The target was a bacterial restriction endonuclease, or possibly one domain of it: MKKEWDKTQDWFWEGNIQEKIANYMEITEGFKVTEKANTESKKQGPDIKGEKDGKYRIVAIKGYPSDKYTANFPGGKKGEKKRTNPNTQARHWFSEALVEILLRKCSDPNIEIALGFPYFKVYENLVERITWLRSKVGISCYFVKEAGEVIYLHSD

The starting binder was a nanobody: QVQLVESGGGLVQAGGSLRLACIASGRTRGVDVMAWFRQAPGKEREFVAAIKVFFGSTYYGESVKGRFTISRDNAKNTVYLQMNRLKPEDTAVYFCAAKRSLDTRNLSPSTFAFWGQGTQVTVSS

Modelled complex:
Amino acid sequence: MKKEWDKTQDWFWEGNIQEKIANYMEITEGFKVTEKANTESKKQGPDIKGEKDGKYRIVAIKGYPSDKYTANFPGGKKGEKKRTNPNTQARHWFSEALVEILLRKCSDPNIEIALGFPYFKVYENLVERITWLRSKVGISCYFVKEAGEVIYLHSD
Amino acid sequence: QVQLVESGGGLVQAGGSLRLACIASGRTRGVDVMAWFRQAPGKEREFVAAIKVFFGSTYYGESVKGRFTISRDNAKNTVYLQMNRLKPEDTAVYFCAAKRSLDTRNLSPSTFAFWGQGTQVTVSS
Repeated sequence: MKKEWDKTQDWFWEGNIQEKIANYMEITEGFKVTEKANTESKKQGPDIKGEKDGKYRIVAIKGYPSDKYTANFPGGKKGEKKRTNPNTQARHWFSEALVEILLRKCSDPNIEIALGFPYFKVYENLVERITWLRSKVGISCYFVKEAGEVIYLHSD
Repeated sequence: QVQLVESGGGLVQAGGSLRLACIASGRTRGVDVMAWFRQAPGKEREFVAAIKVFFGSTYYGESVKGRFTISRDNAKNTVYLQMNRLKPEDTAVYFCAAKRSLDTRNLSPSTFAFWGQGTQVTVSS
């Protein structure tokens, strides 16, 4: 029996991206991940918080908007292809993640802050456009490719 | 902290091809963009091509578009420049360069922190 489409099956769904980045932080970077947001609830807290050598890193993570509806509503059914360009919402999601990590840095200047995204051109372009800010503030970035590879961009 | 070593230069007849390689070593973590520049005698260093090492996006100087291709092999920390349909005006010392900034909106030589020693390419008519 074929399984109905669900957003958690998309490689670029936020929960899948969070899992890949958390694993990379633990296995490759040596962090102890101490907090992960529950992607099925609206709990307050960082998407990922990790600790290494007495320093904390907070990662704000967004997925990429599905080109399919994620719920039934008038004009479309769950799983049906959207007609709108997802990059408009992706830019809003980028802005939300950026503001979140900046506000956390302001509250605790000793933390390391990072962004995390699935690899899409819109996110690569936005990260490039804020190169000066990333260098001045110390903002690193994780990108997750479809096959699961994680790219880490240093803030320097 | 980053060492760049070019190879593959030489003498070639007009219309011919060469492939340059640039091997990066040292503290290569955080090198986001690698590029080729060239300098003919008496002239300023000219941008040839660049690549975002991890993303694969490529950029070309107008005089080489369609003839040159930049590529990378991250497993070998190597960037290549395939040069086809070479002309005598391509004669120059070719330099590999690198920077830790992802920004490709300014690809002038002053934005690159690390440089190779250069390799000579000579195209005879």

The site comprised helical target residues from K121 to S135, strand residues F143 and I151 to L153, and loop residues Y119 and H154 to D156. Numbering is sequential along each chain, not by an antibody scheme, and residues belong to the binder unless marked as the target's.

Initially, R29 in CDR1 hydrogen-bonded to target H154. In CDR2, K52 formed salt bridges with target E124 and E128, while F55 nestled among target Y119, E124, F143, I151 and L153. In CDR3, L102 and T104 met target E128. All structures and effects on binding were computed, not measured.

## Design 1

The CDR2 edits F54G and S57T left predicted binding essentially unchanged. Glycine gave up most of the contact with target I151, while position 57 switched its hydrogen bond from target K121 to E124. A loss and a gain may have cancelled. The starting nanobody remained the running best.

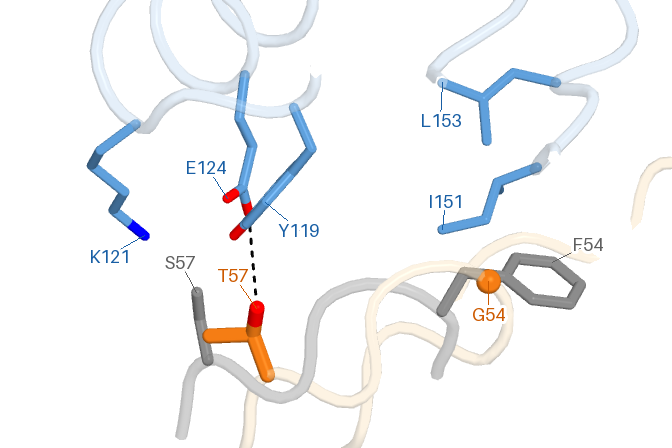
F54G and S57T near target K121, E124 and I151, with old side chains gray, new ones orange and target residues blue. Here and below, any dashes link polar atoms that lie close in one sampled model; a bond that most other predictions lack is treated as absent in the text.

## Design 2

G30R and D32E, in CDR1, were predicted to improve binding. Where glycine had only grazed target H154, R30 lay along target H154 to D156 and hydrogen-bonded to target S135 and the S155 backbone. E32, a methylene longer than aspartate, formed a salt bridge with target R134, perhaps offsetting the repulsion between that residue and R30. Both edits were carried forward.

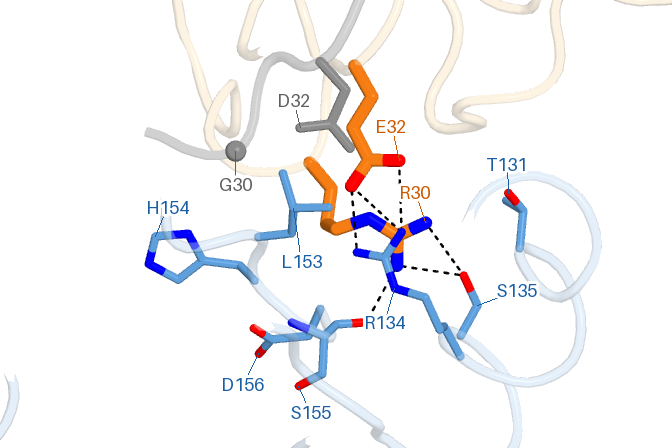
G30R and D32E near target R134, S135 and H154 to D156.

## Design 3

Combining R29Y, F54H and S57G gave a poorer predicted binder than design 2. Y29 still touched target H154 but lacked arginine's salt bridge to target D156. Position 54 shifted from target L153 to I151 and the K145 backbone, and G57 made no lasting contact. E32 also lost its bridge to target R134, so weaker charge pairing may have contributed.

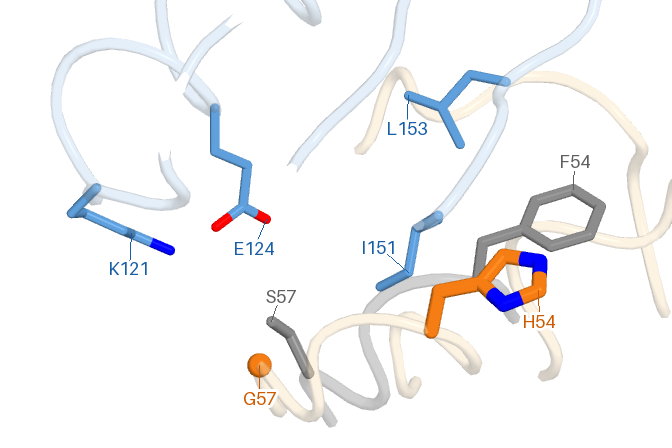
F54H and S57G near target K121, E124, I151 and L153.

## Design 4

F55Q with T104S was predicted to weaken binding greatly. F55 had occupied a largely hydrophobic patch, and T104 had hydrogen-bonded to target E128. The variant could not be placed reliably, but polar glutamine was plausibly a poor substitute for the ring.

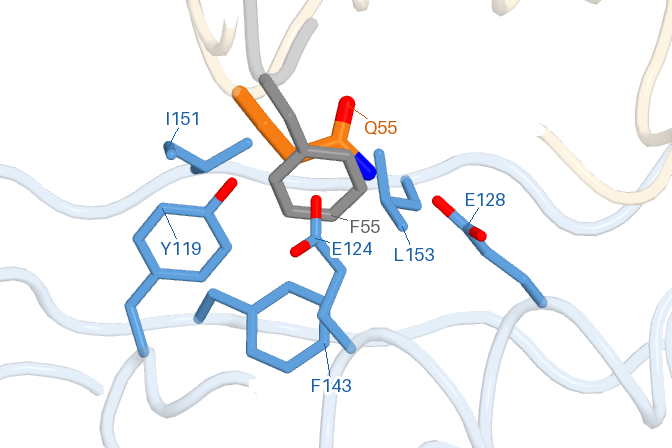
F55Q near target Y119, F143, I151 and L153.

## Design 5

E32D and S57G produced a much poorer predicted binder, whose position on the target was uncertain. Shortening E32 may have put target R134 out of reach. S57 had only brushed the target, although glycine could have loosened CDR2.

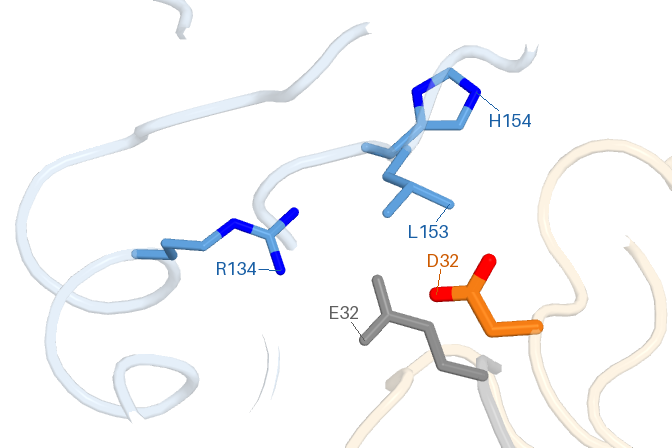
E32D near target R134, L153 and H154.

## Design 6

K52E and R100N were predicted to impair binding severely. No dependable binding geometry emerged. Since R100 had scarcely met target T131, the likelier cause was the charge reversal at 52, which replaced the partner of acidic target E124 and E128 with another acid.

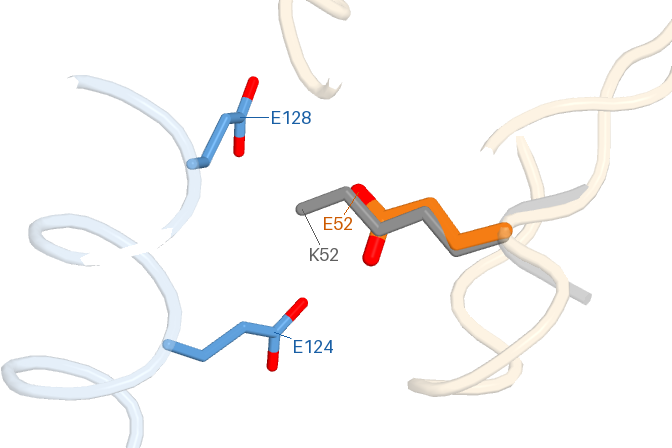
K52E near target E124 and E128, with the variant overlaid on the earlier pose.

## Design 7

With F55H and L102F, predicted binding weakened sharply, and the new contacts could not be established. Histidine may have been too polar for the patch around target F143, or phenylalanine too bulky where L102 had rested against target V127 and E128.

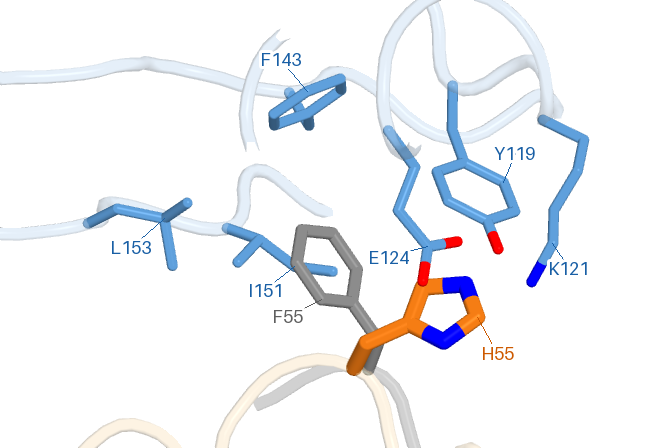
F55H near target Y119, F143 and I151, with the variant overlaid on the earlier pose.

## Design 8

S57T and T111E made a better predicted binder than design 2. T57 turned a marginal contact into a hydrogen bond with target E124, as it had also bonded in design 1, but now with F54 present. Position 111 in CDR3 had no persistent contact before or after. The bond offered a plausible explanation, though an indirect effect of E111 remained possible. This became the running best.

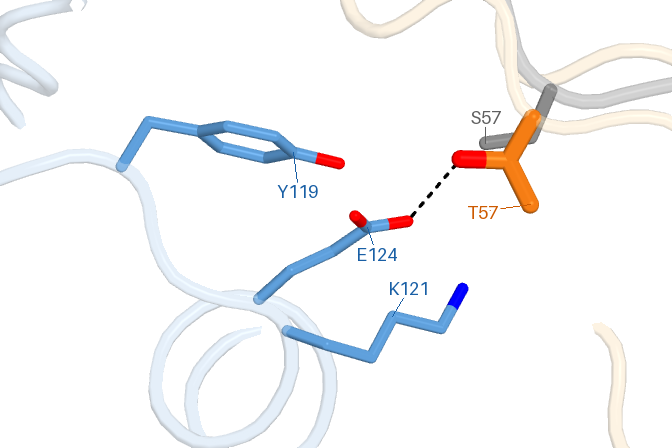
S57T near target Y119, K121 and E124.

## Design 9

The CDR3 edits L102Y and R105Q were predicted to impair binding greatly, and left the complex poorly defined. Removing the charge of R105 near target R129 might have eased repulsion. Any such benefit was outweighed, perhaps because an aromatic ring fitted badly against target V127 and E128.

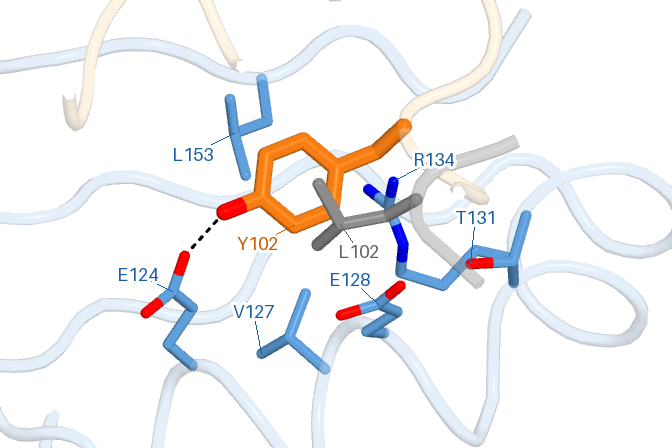
L102Y near target V127, E128 and T131.

## Design 10

R30G and T104V yielded a poorer predicted binder than design 8. Returning to glycine removed the hydrogen bonds to target S135 and S155. Valine kept the backbone hydrogen bond from position 104 to target E128 but had no hydroxyl for the side-chain bond. Either loss could have mattered.

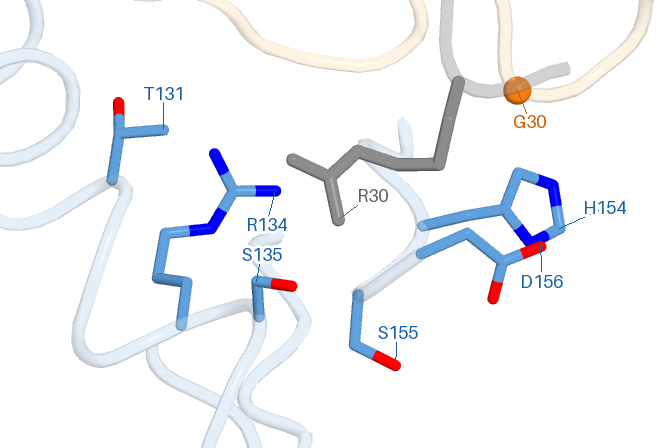
R30G near target S135 and H154 to D156.

## Design 11

Together, R29L, R100S and T104S were predicted to weaken binding substantially. R29 had bonded to the backbone of target D156, T104 had bonded to target E128, and R100 had lacked a stable partner. Without a trustworthy placement the cause stayed unclear, although T104S had also appeared in design 4.

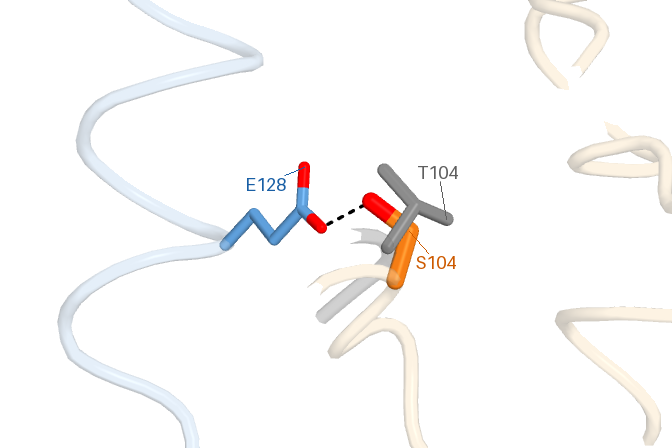
T104S near target E128.

## Design 12

R30N with E32H gave a far poorer predicted binder. N30 contacted target D156 but no longer reached target S135, and H32 lost the salt bridge to target R134. K52 also parted from target E128. New hydrogen bonds from CDR2 and CDR3 apparently failed to compensate.

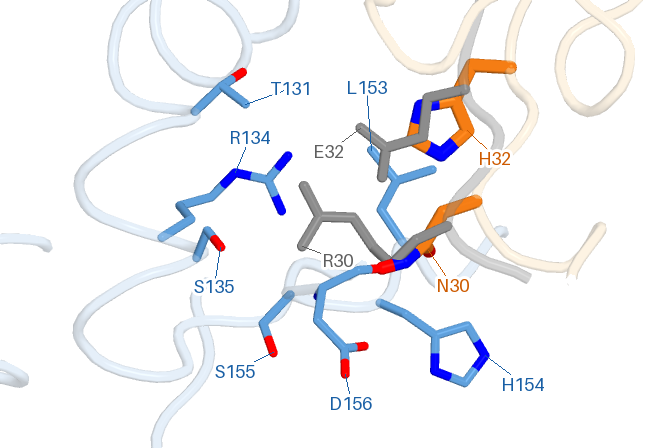
R30N and E32H near target R134, S135 and D156.

## Design 13

F54Y, D103S and A113D were predicted to strengthen binding relative to design 8. Y54 preserved the contact with target L153, and position 113 stayed clear of the target. S103 replaced a negative charge beside target E128 with a hydrogen bond to it, the most evident chemical gain, though never tested alone. Elsewhere, R30 gained a bond to the backbone of target T131, while T57 lost its bond to target E124. All three edits entered the running best.

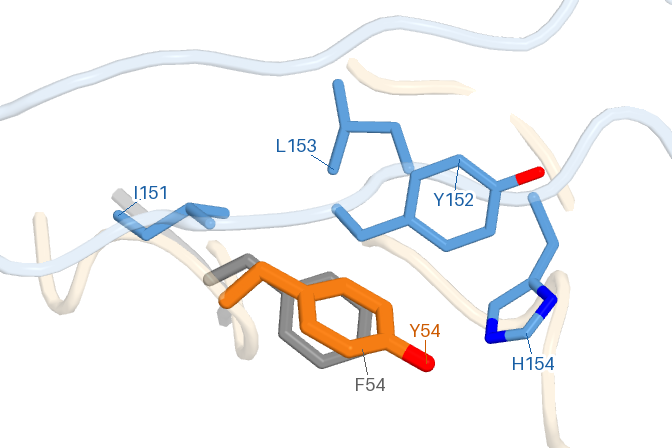
F54Y near target I151 to H154.

## Design 14

The CDR1 edits R27E and E32F were predicted to impair binding markedly. E27 lost a faint contact with target D156. F32 leaned on target L153 instead of pairing with target R134, and R30 lost its bonds to target T131 and S135. Hydrophobic contact seemed a poor replacement for this polar network.

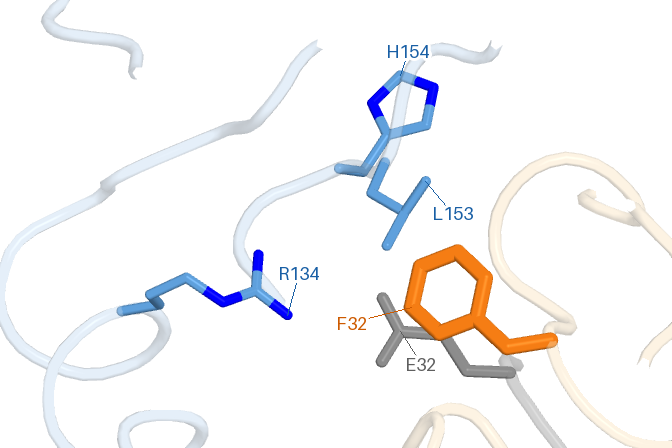
E32F near target R134, L153 and H154.

## Design 15

Y54L and L102M made a much poorer predicted binder. Position 54 moved from target L153 to I151, while methionine extended the contact at target E128 to E124, V127 and L153. R30 lost its bond to target T131, but the contacts did not readily explain so large a decline.

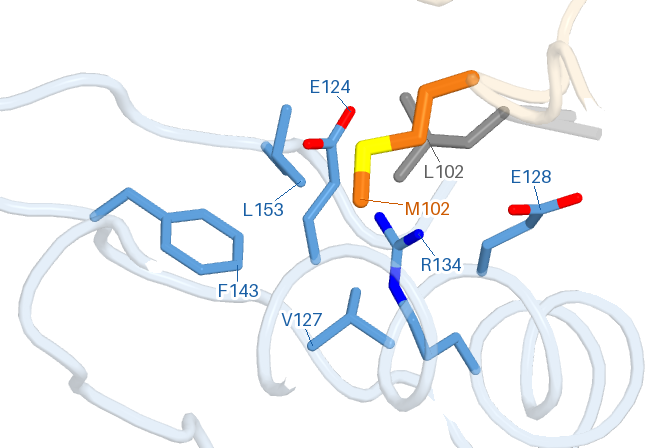
L102M near target E124, V127, E128 and L153.

## Design 16

After F55I and R105E, predicted binding was about the same. I55 retained target Y119, E124 and I151, lost target F143 and L153, and added a backbone hydrogen bond to target K145. E105 gave up the salt bridge that R105 had by then formed with target E128. Position 55 thus appeared to tolerate an aliphatic side chain, but neither edit was kept.

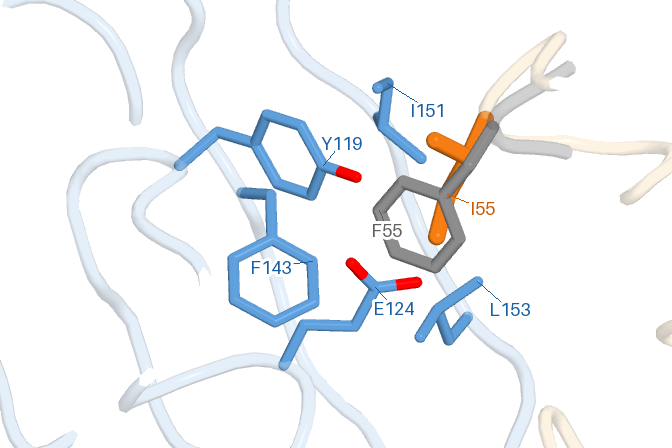
F55I near target Y119, E124, F143, I151 and L153.

## Design 17

K52L and L102H were predicted to weaken binding greatly, and no reliable arrangement was found. Leucine could not reproduce the salt bridge from K52 to target E124, and histidine may have fitted poorly where L102 had met target E128.

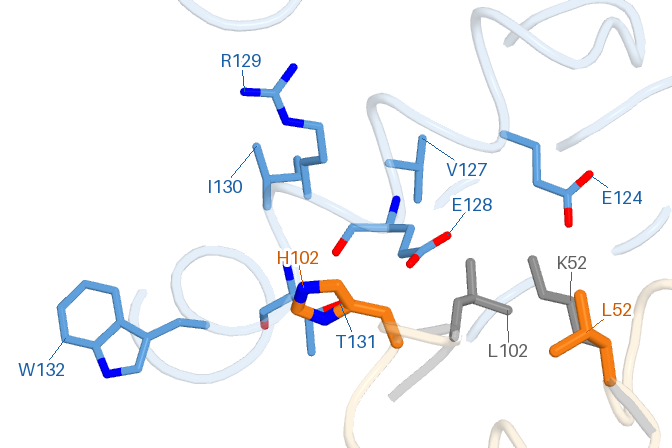
K52L and L102H near target E124, V127 and E128, with the variant overlaid on the earlier pose.

## The resulting nanobody

Design 13 was the best overall, carrying G30R, D32E, F54Y, S57T, D103S, T111E and A113D. It was a far better predicted binder than the start, with moderate confidence in its modelled interface.

Its sequence was: QVQLVESGGGLVQAGGSLRLACIASGRTRRVEVMAWFRQAPGKEREFVAAIKVYFGTTYYGESVKGRFTISRDNAKNTVYLQMNRLKPEDTAVYFCAAKRSLSTRNLSPSEFDFWGQGTQVTVSS

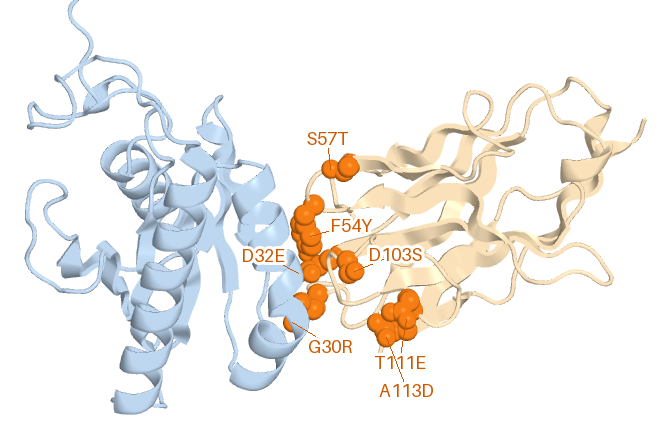
The final complex, with the target pale blue, the binder pale orange and side chains that differ from the start as orange spheres.

The predictions favored a hydrophobic anchor flanked by matched polar contacts. In CDR2, this meant phenylalanine or possibly isoleucine at 55, phenylalanine or tyrosine at 54 against target L153, and positive K52 facing target E124. In CDR1, they favored long charged side chains: R29 and R30 along the target's C-terminal residues, and E32 reaching target R134. In CDR3, they favored leucine at 102 and a small, neutral hydrogen-bonding residue at 103, both beside target E128.

The predictions disfavored designs that put polar residues at 55, removed the positive charge at 29, 30 or 52, shortened or neutralized E32, or replaced L102 or T104. Because edits always came in combination, each of these preferences remained an inference.